The starting design is a 91-residue minibinder against a bacterial DUF3363 domain-containing protein. It rests its first, third and fourth helices on the target, along with its C-terminal tail.

Target: MRSDGATWLDRRLVHGETADLAPAGFGQQVREAMDQRREHHIEQRDATRNRDGRIFYRRNLLATLREREVARAGAEMAEGKALPFRAAKDGESVSGKFTGTVQITSGKFAIVEKAHEFTLVPWRPVIDRQLGREVMGVVQGGSVSWQLGRQRGLGL

Starting design: MKNLSKKEKKVANKMMSLIWKLEYEPEDKFTKKVVEKRIDEMTKFIAKNGIKSSKIFDREAKENLKASSNPKLAFQDSAVAFLIKEFGIFS

Modelled complex:
């Protein structure tokens, strides 16, 4: 429960989504996992408990956890690729060849390679058709606004 | 428990991938009936890979779904619970 990445449970906690959970079994396990994760965030000073007992999470917590994990994953991958990793910043245009994906705690990321570097950006289903092709998009929060410049020519 | 088999890793990776993929699907597509079918499909996948706790997933995920006002979230919660209980994976 002490993962440094942005777990799926963190999205559940931060967005305040609630569902009635079964009182035992999986329902109880999810409650316990959420309680443990909540206390972890308080311990790390990423959340505070107010006087009502409600929890408030630090602004940008999900992005911060994700960014740290992506940086670690990118650095590890760079050794194998013989190509340096460069983090994509929010608001930045990214372009290059979509060469694959990597699954980490914070989610699934698309690998975008250029001649001198590669980056990892949040994956979306729409990009899958572009495997092996040049792609271009803008990083925006936890997503990418893809402008897919694929050719739709008559197969000549 | 410390070393997952190839089949256990296959199931765990499938569940983790699915939890995230569902974030891109609108919630109104997920009635309790649709999600119950998804539970049945995942249960078959777990069993096909030789994991005996597939019956536990089926029973517990359906109980969680029954209690829920958000069927999509109930499925994701059940997958997280199974990952923790069966594989020690927090996701």
């Amino acid at each position: 429960m002490r993962s440094d990445g942005a777990t799926w449970l963190d999205r559940r906690l931060v967005h305040g989504e609630t569902a009635d959970l079964a009182p035992a079994g999986f329902g109880q396990q999810v409650r316990e996992a959420m309680d443990q994760r909540r206390e972890h965030h308080i311990e790390q000073r990423d959340a505070t408990r107010n006087r009502d007992g409600r929890i408030f999470y630090r602004r940008n917590l999900l992005a911060t956890l994700r960014e740290r994990e992506v940086a670690r994953a990118g650095a590890e991958m760079a050794e194998g690729k013989a190509l340096p990793f460069r983090a994509a910043k929010d608001g930045e245009s990214v372009s290059g060849k979509f060469t694959g994906t990597v699954q980490i705690t914070s989610g699934k990321f698309a690998i975008v390679e250029k001649a001198h570097e590669f980056t990892l950006v949040p994956w979306r289903p729409v990009i899958d058709r572009q495997l092996g092709r040049e792609v271009m998009g803008v990083v925006q929060g936890g997503s990418v606004s893809w402008q897919l410049g694929r050719q739709r020519g008559l197969g000549l | 428990m410390k070393n997952l088999s190839k089949k256990e890793k296959k199931v765990a990776n499938k569940m983790m991938s699915l939890i995230w993929k569902l974030e891109y699907e609108p919630e109104d597509k997920f009635t309790k009936k649709v999600v119950e079918k998804r539970i049945d499909e995942m249960t078959k996948f777990i069993a096909k890979n030789g994991i005996k706790s597939s019956k536990i997933f089926d029973r517990e995920a359906k109980e969680n779904l029954k209690a829920s006002s958000n069927p999509k979230l109930a499925f994701q919660d059940s997958a997280v619970a199974f990952l923790i209980k069966e594989f020690g994976i927090f996701s």

Binder helix 1 spans target Trp8 and Trp123, helices 3 and 4 gather around target Phe26, and helix 4 also reaches target Trp8 and Arg12. All structures and outcomes here are computed predictions, untested by experiment. Each round alters the incumbent, the best design so far.

## Round 1: Trp20Ser

Binder Trp20, in helix 1, lies against target Thr7, Trp8, Arg11, Ser106 and Gly107. With serine there, predicted binding is stronger, and the variant becomes the incumbent.

Ser20 gives up those contacts for a hydrogen bond to target Gln103, while binder Ser17 gains one to target Lys108. A smaller side chain may let the helix settle against these target strands.

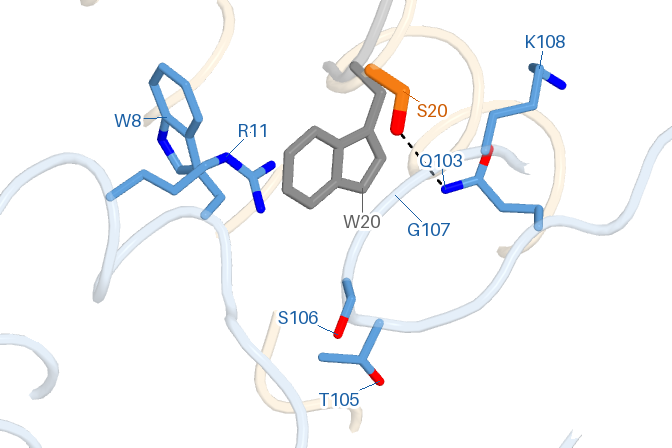
Trp20Ser, with the old side chain gray, the new one orange, and target residues including Trp8, Gln103 and Lys108 blue. In every panel, a dashed line is a polar contact in that particular model; the text goes by what most predictions agree on, which may be fewer bonds.

## Round 2: Ala61Gly + Ile84Asn

Binder Ala61 in helix 3 grazes target Phe26, and Ile84 in helix 4 brushes target Gln29 and Ala33. The pair comes out far behind in the prediction and is dropped.

Gly61 still grazes Phe26, Asn84 just reaches target Met1, and binder Ile19 and Ala81 lose contacts. Glycine and asparagine both tend to destabilize helices, so either could be responsible.

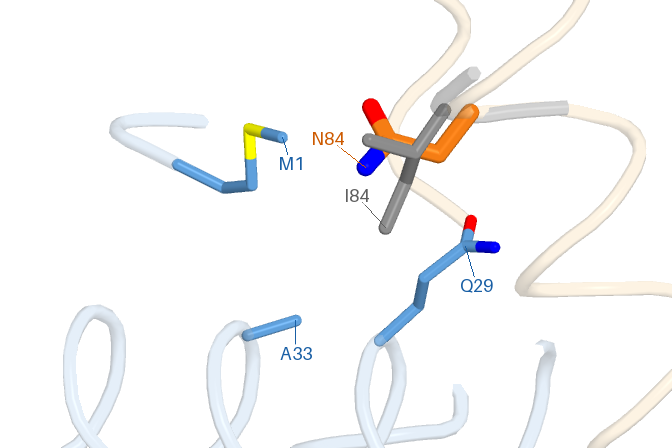
Ile84Asn with target Met1, Gln29 and Ala33.

## Round 3: Tyr24Ile + Asn70Val

Binder Tyr24 in helix 1 lies along target Trp123, Arg124 and Pro125 and hydrogen-bonds to the Trp123 backbone. Asn70, in a binder loop, has no lasting contact. The calculation strongly disfavors the pair.

Neither new residue holds the target, and helix 1 loses its links to target Gln103 and Lys108. Losing the ring probably loosens the helix, although Asn70Val may share the blame.

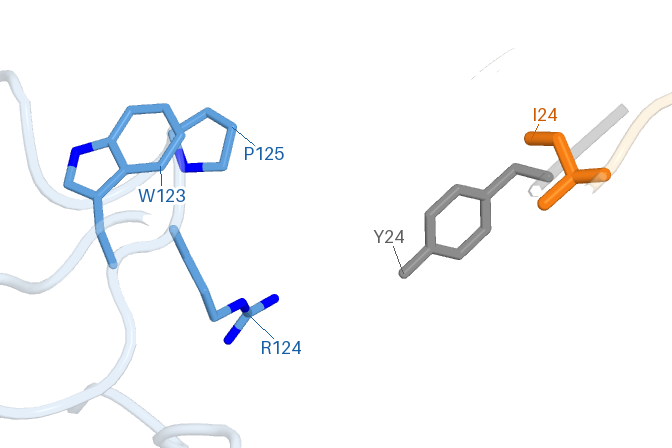
Tyr24Ile with target Trp123, Arg124 and Pro125.

## Round 4: Met16Ile + Glu23Arg

In binder helix 1, Met16 touches target Gln103, while Glu23 meets target Trp8 and forms a salt bridge with target Arg11. Predicted binding is much weaker, so the incumbent stays.

Ile16 loses its contact, and Arg23 puts a positive charge beside Arg11. Repulsion is a plausible cause, but its effect cannot be separated from that of removing methionine.

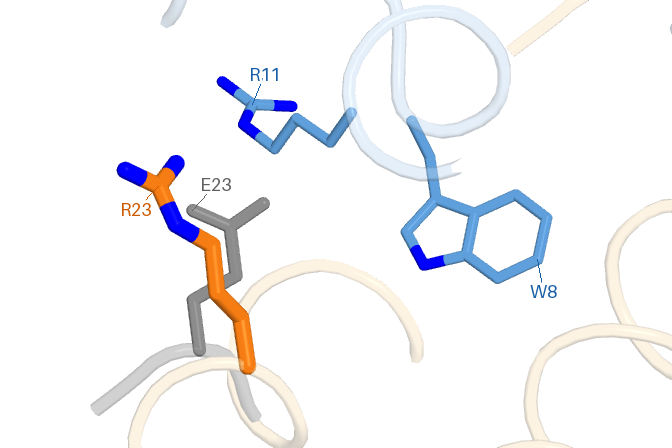
Glu23Arg beside target Trp8 and Arg11.

## Round 5: Phe90Met

Phe90, in the binder's tail, nestles among target Met1, Thr7, Leu9, Ala33 and Arg37. This substitution alone falls far behind in the prediction and is discarded.

Met90 touches only target Ser3. The site appears to need a broad, rigid ring, for which a flexible hydrophobic chain is a poor replacement.

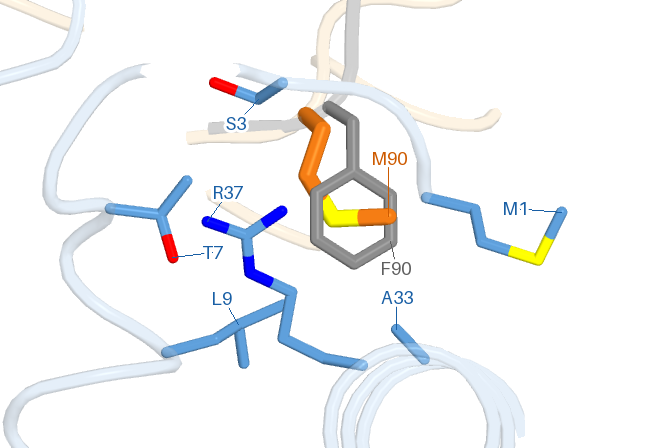
Phe90Met with target Met1, Ser3, Leu9, Ala33 and Arg37.

## Round 6: Asn13Leu + Phe57Tyr

Binder Asn13 in helix 1 has no consistent partner, and Phe57 in helix 3 leans on target Phe26. The calculation favors the pair, and both are carried forward.

Leu13 now meets target Gln103, while Tyr57 keeps the aromatic contact. Leucine may extend the surface covered by helix 1, but either substitution could supply the gain.

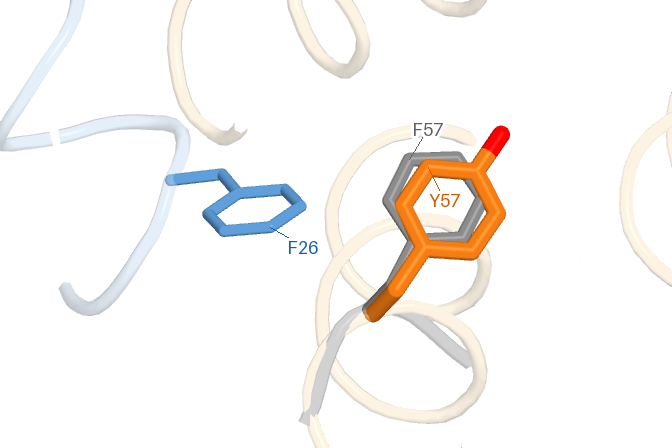
Phe57Tyr beside target Phe26.

## Round 7: Glu23Asp + Tyr24Phe

In the incumbent, Glu23 hydrogen-bonds to target Trp8 and pairs with target Arg11, while Tyr24 bonds to the target Trp123 backbone. Predicted binding is about the same, and neither substitution is kept.

Asp23 retains only the salt bridge, and Phe24 retains the ring contacts without the hydrogen bond. Charge and ring therefore seem more important than the lost bonds, unless opposing effects cancel.

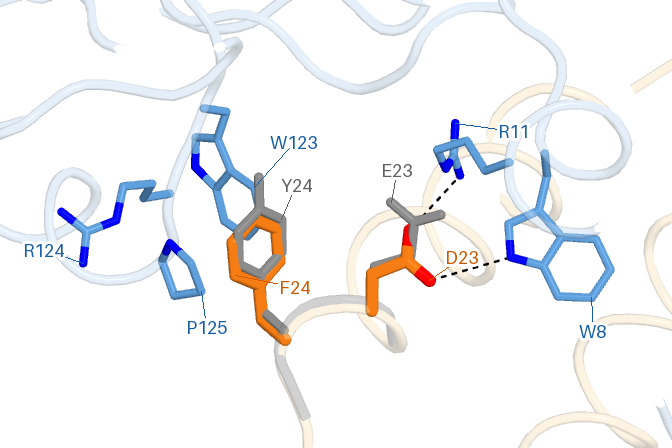
Glu23Asp + Tyr24Phe with target Trp8, Arg11, Trp123 and Pro125.

## Round 8: Ile56Tyr

Binder Ile56, in helix 3, makes no persistent contact. Tyrosine comes out level in the prediction, leaving the incumbent in place.

Tyr56 reaches target Phe26 and hydrogen-bonds to target Gln29, but binder Asn64 and Ala81 lose hydrogen bonds. The gains and losses may offset each other.

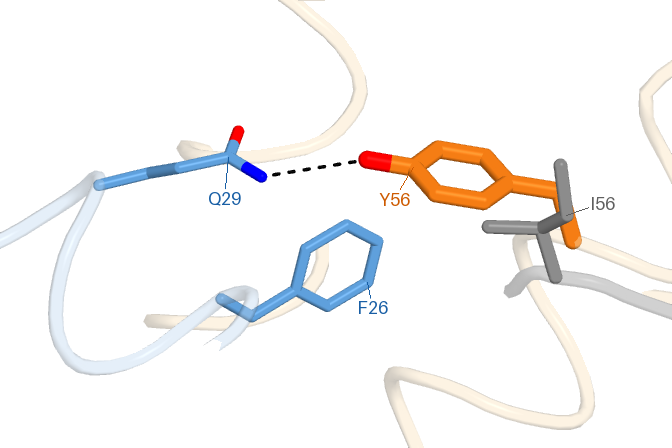
Ile56Tyr with target Phe26 and Gln29.

## Round 9: Ala61Val + Lys85Arg

Binder Ala61 rests on target Phe26, and Lys85 in helix 4 skims target Phe26 and Gln29. The calculation shows no clear preference, so the pair is not adopted.

Arg85 lies against Phe26 and hydrogen-bonds to Gln29, yet Val61 only brushes Phe26 and binder Ser78 loses touch with it. Contacts seem merely to be redistributed.

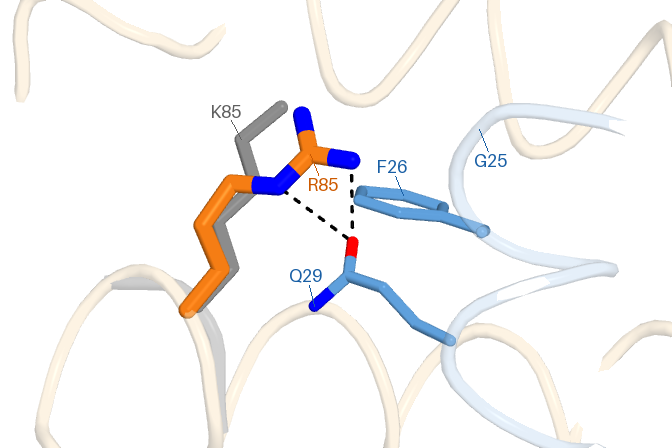
Lys85Arg with target Gly25, Phe26 and Gln29.

## Round 10: Ser20Trp

Binder Ser20 hydrogen-bonds to target Gln103. Restoring tryptophan makes predicted binding weaker, and serine stays.

Trp20 regains its original contacts, but the Gln103 bond disappears, as does that between binder Ser17 and target Lys108. As in round 1, bulk here seems to interfere with the seating of helix 1.

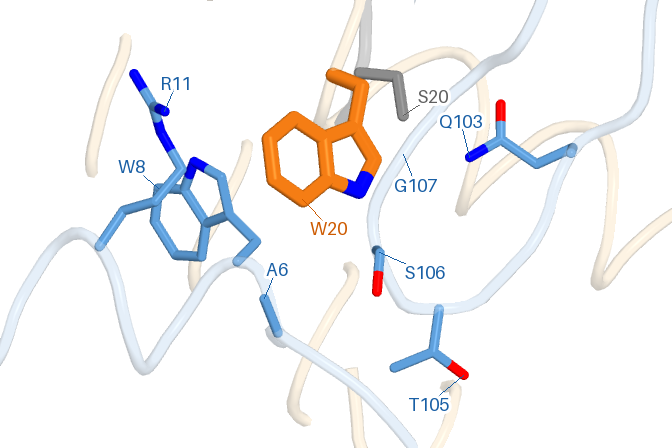
Ser20Trp with target Trp8, Arg11 and Gln103.

## Round 11: Leu13Phe + Ile19His

On binder helix 1, Leu13 contacts target Gln103 and Ile19 contacts target Trp8. The pair comes out behind in the prediction and is set aside.

His19 still meets Trp8, but Phe13 scarcely reaches Gln103, and the hydrogen bonds to the target strands rearrange. Either a poorer fit at position 13 or added polarity at 19 could explain the loss.

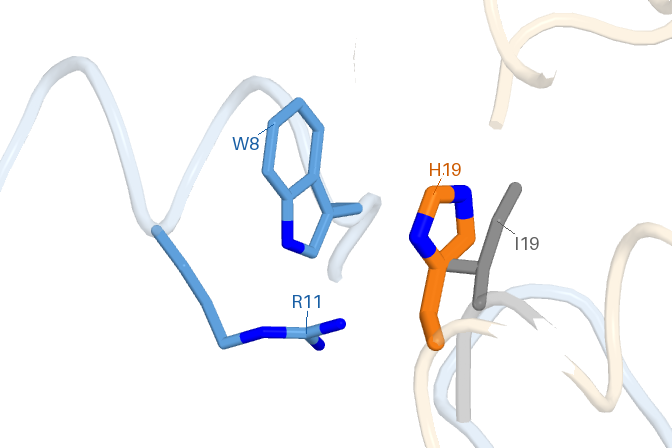
Ile19His beside target Trp8 and Arg11.

## Round 12: Ser20Trp + Tyr57Phe

Binder Ser20 bonds to target Gln103, and Tyr57 touches target Phe26. Reverting both is strongly disfavored by the calculation, and the incumbent stands.

Trp20 again trades Gln103 for its old neighbors, while Phe57 still touches Phe26. The larger loss than in round 10 suggests that the tyrosine hydroxyl helps, though its contacts do not show how.

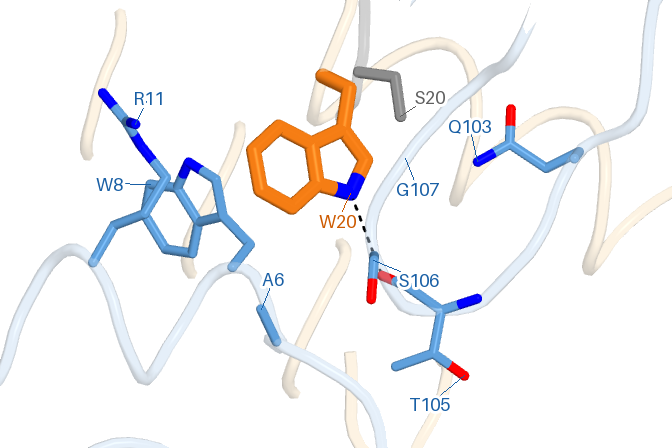
Ser20Trp among target Trp8, Arg11, Gln103 and Ser106.

## Round 13: Tyr24Ile + Glu60Arg

Binder Tyr24 covers target Trp123 through Pro125. Glu60, in binder helix 3, contacts target Gly25 and Phe26 and hydrogen-bonds to the latter's backbone. Predicted binding is far weaker, and both substitutions are dropped.

Ile24 keeps only Pro125, and Arg60 touches Phe26 without the hydrogen bond. The echo of round 3 points toward the missing ring, although neither round isolates it.

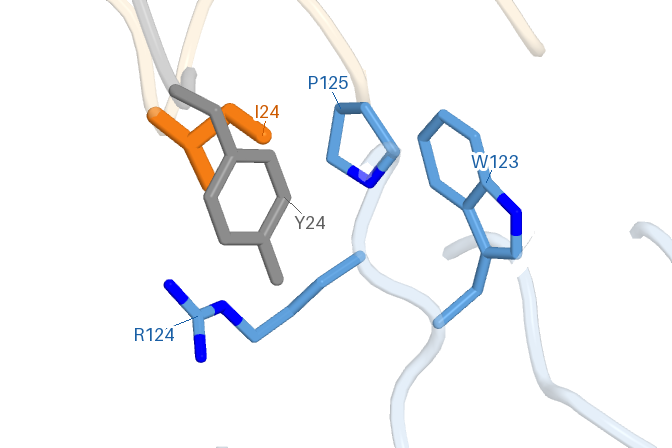
Tyr24Ile near target Trp123, Arg124 and Pro125.

## Round 14: Ser20Tyr

Tyrosine replaces binder Ser20, the hydrogen-bond partner of target Gln103. The variant trails far behind the incumbent in the prediction.

Tyr20 bonds to the target Trp8 backbone and lies against target Trp8 and Arg11, while binder Glu23 loses its salt bridge and Ser17 its hydrogen bond. A hydroxyl apparently cannot compensate for bulk here.

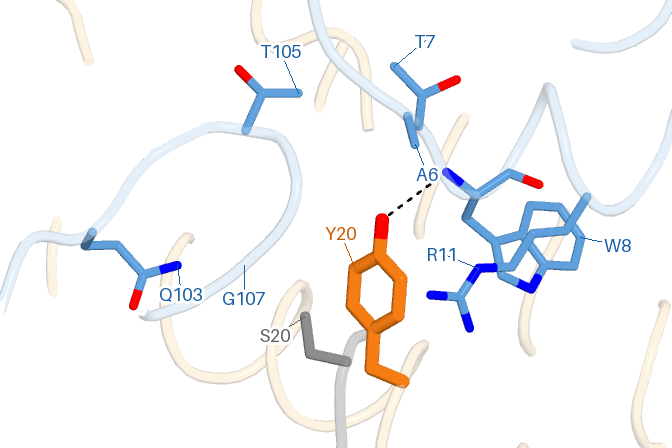
Ser20Tyr with target Trp8, Arg11 and Gln103.

## Round 15: Asp77Val + Phe82Met

In binder helix 4, Asp77 forms a salt bridge with target Arg12 and touches target Trp8, Leu21 and Val30, while Phe82 meets target Phe26. The pair comes out ahead in the prediction and is kept.

Val77 sits against Phe26 and Val30, Met82 keeps the Phe26 contact, and helix 1 gains hydrogen bonds, though helix 3 loses some contacts. Valine may suit this largely hydrophobic patch well enough to outweigh the salt bridge, but the credit belongs to the pair.

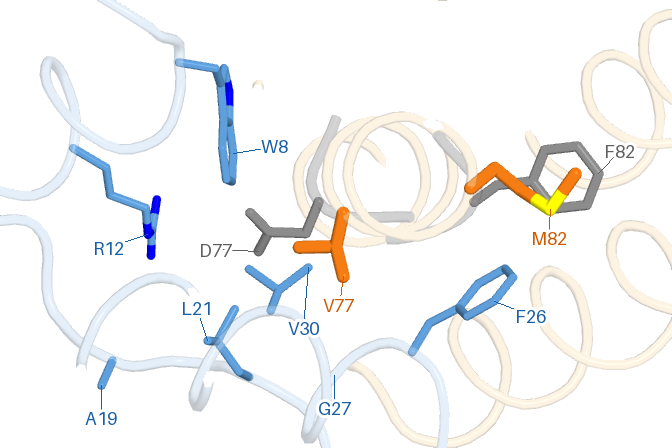
Asp77Val + Phe82Met with target Arg12, Phe26 and Val30.

## What the target wants

The best design combines Asn13Leu + Trp20Ser + Phe57Tyr + Asp77Val + Phe82Met. Its interface is confidently modelled, and its predicted binding is much stronger than at the start.

Final design: MKNLSKKEKKVALKMMSLISKLEYEPEDKFTKKVVEKRIDEMTKFIAKNGIKSSKIYDREAKENLKASSNPKLAFQVSAVAMLIKEFGIFS

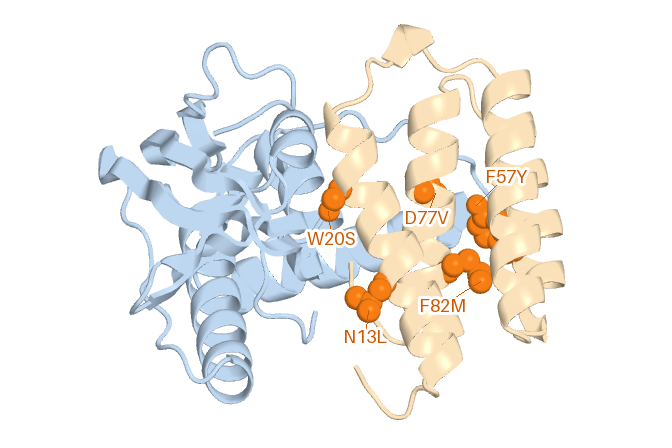
The final complex, with the target pale blue, the binder pale orange and the substituted side chains as orange spheres.

The predictions most clearly favor a small polar residue at binder position 20, facing target Gln103 and Lys108, and phenylalanine at 90. Paired substitutions also suggest an aromatic ring at 24 for target Trp123, an acid at 23 for target Arg11, leucine at 13 and tyrosine at 57. Around target Phe26 and Val30, the predictions favor binder Val77 and Met82 together.

They disfavor large aromatics at 20 and methionine at 90, as well as combinations that put a positive charge at 23, remove the ring at 24, or place poor helix formers at 61 and 84. Extra contacts from 56 or 85 bring no predicted gain when others are lost in exchange.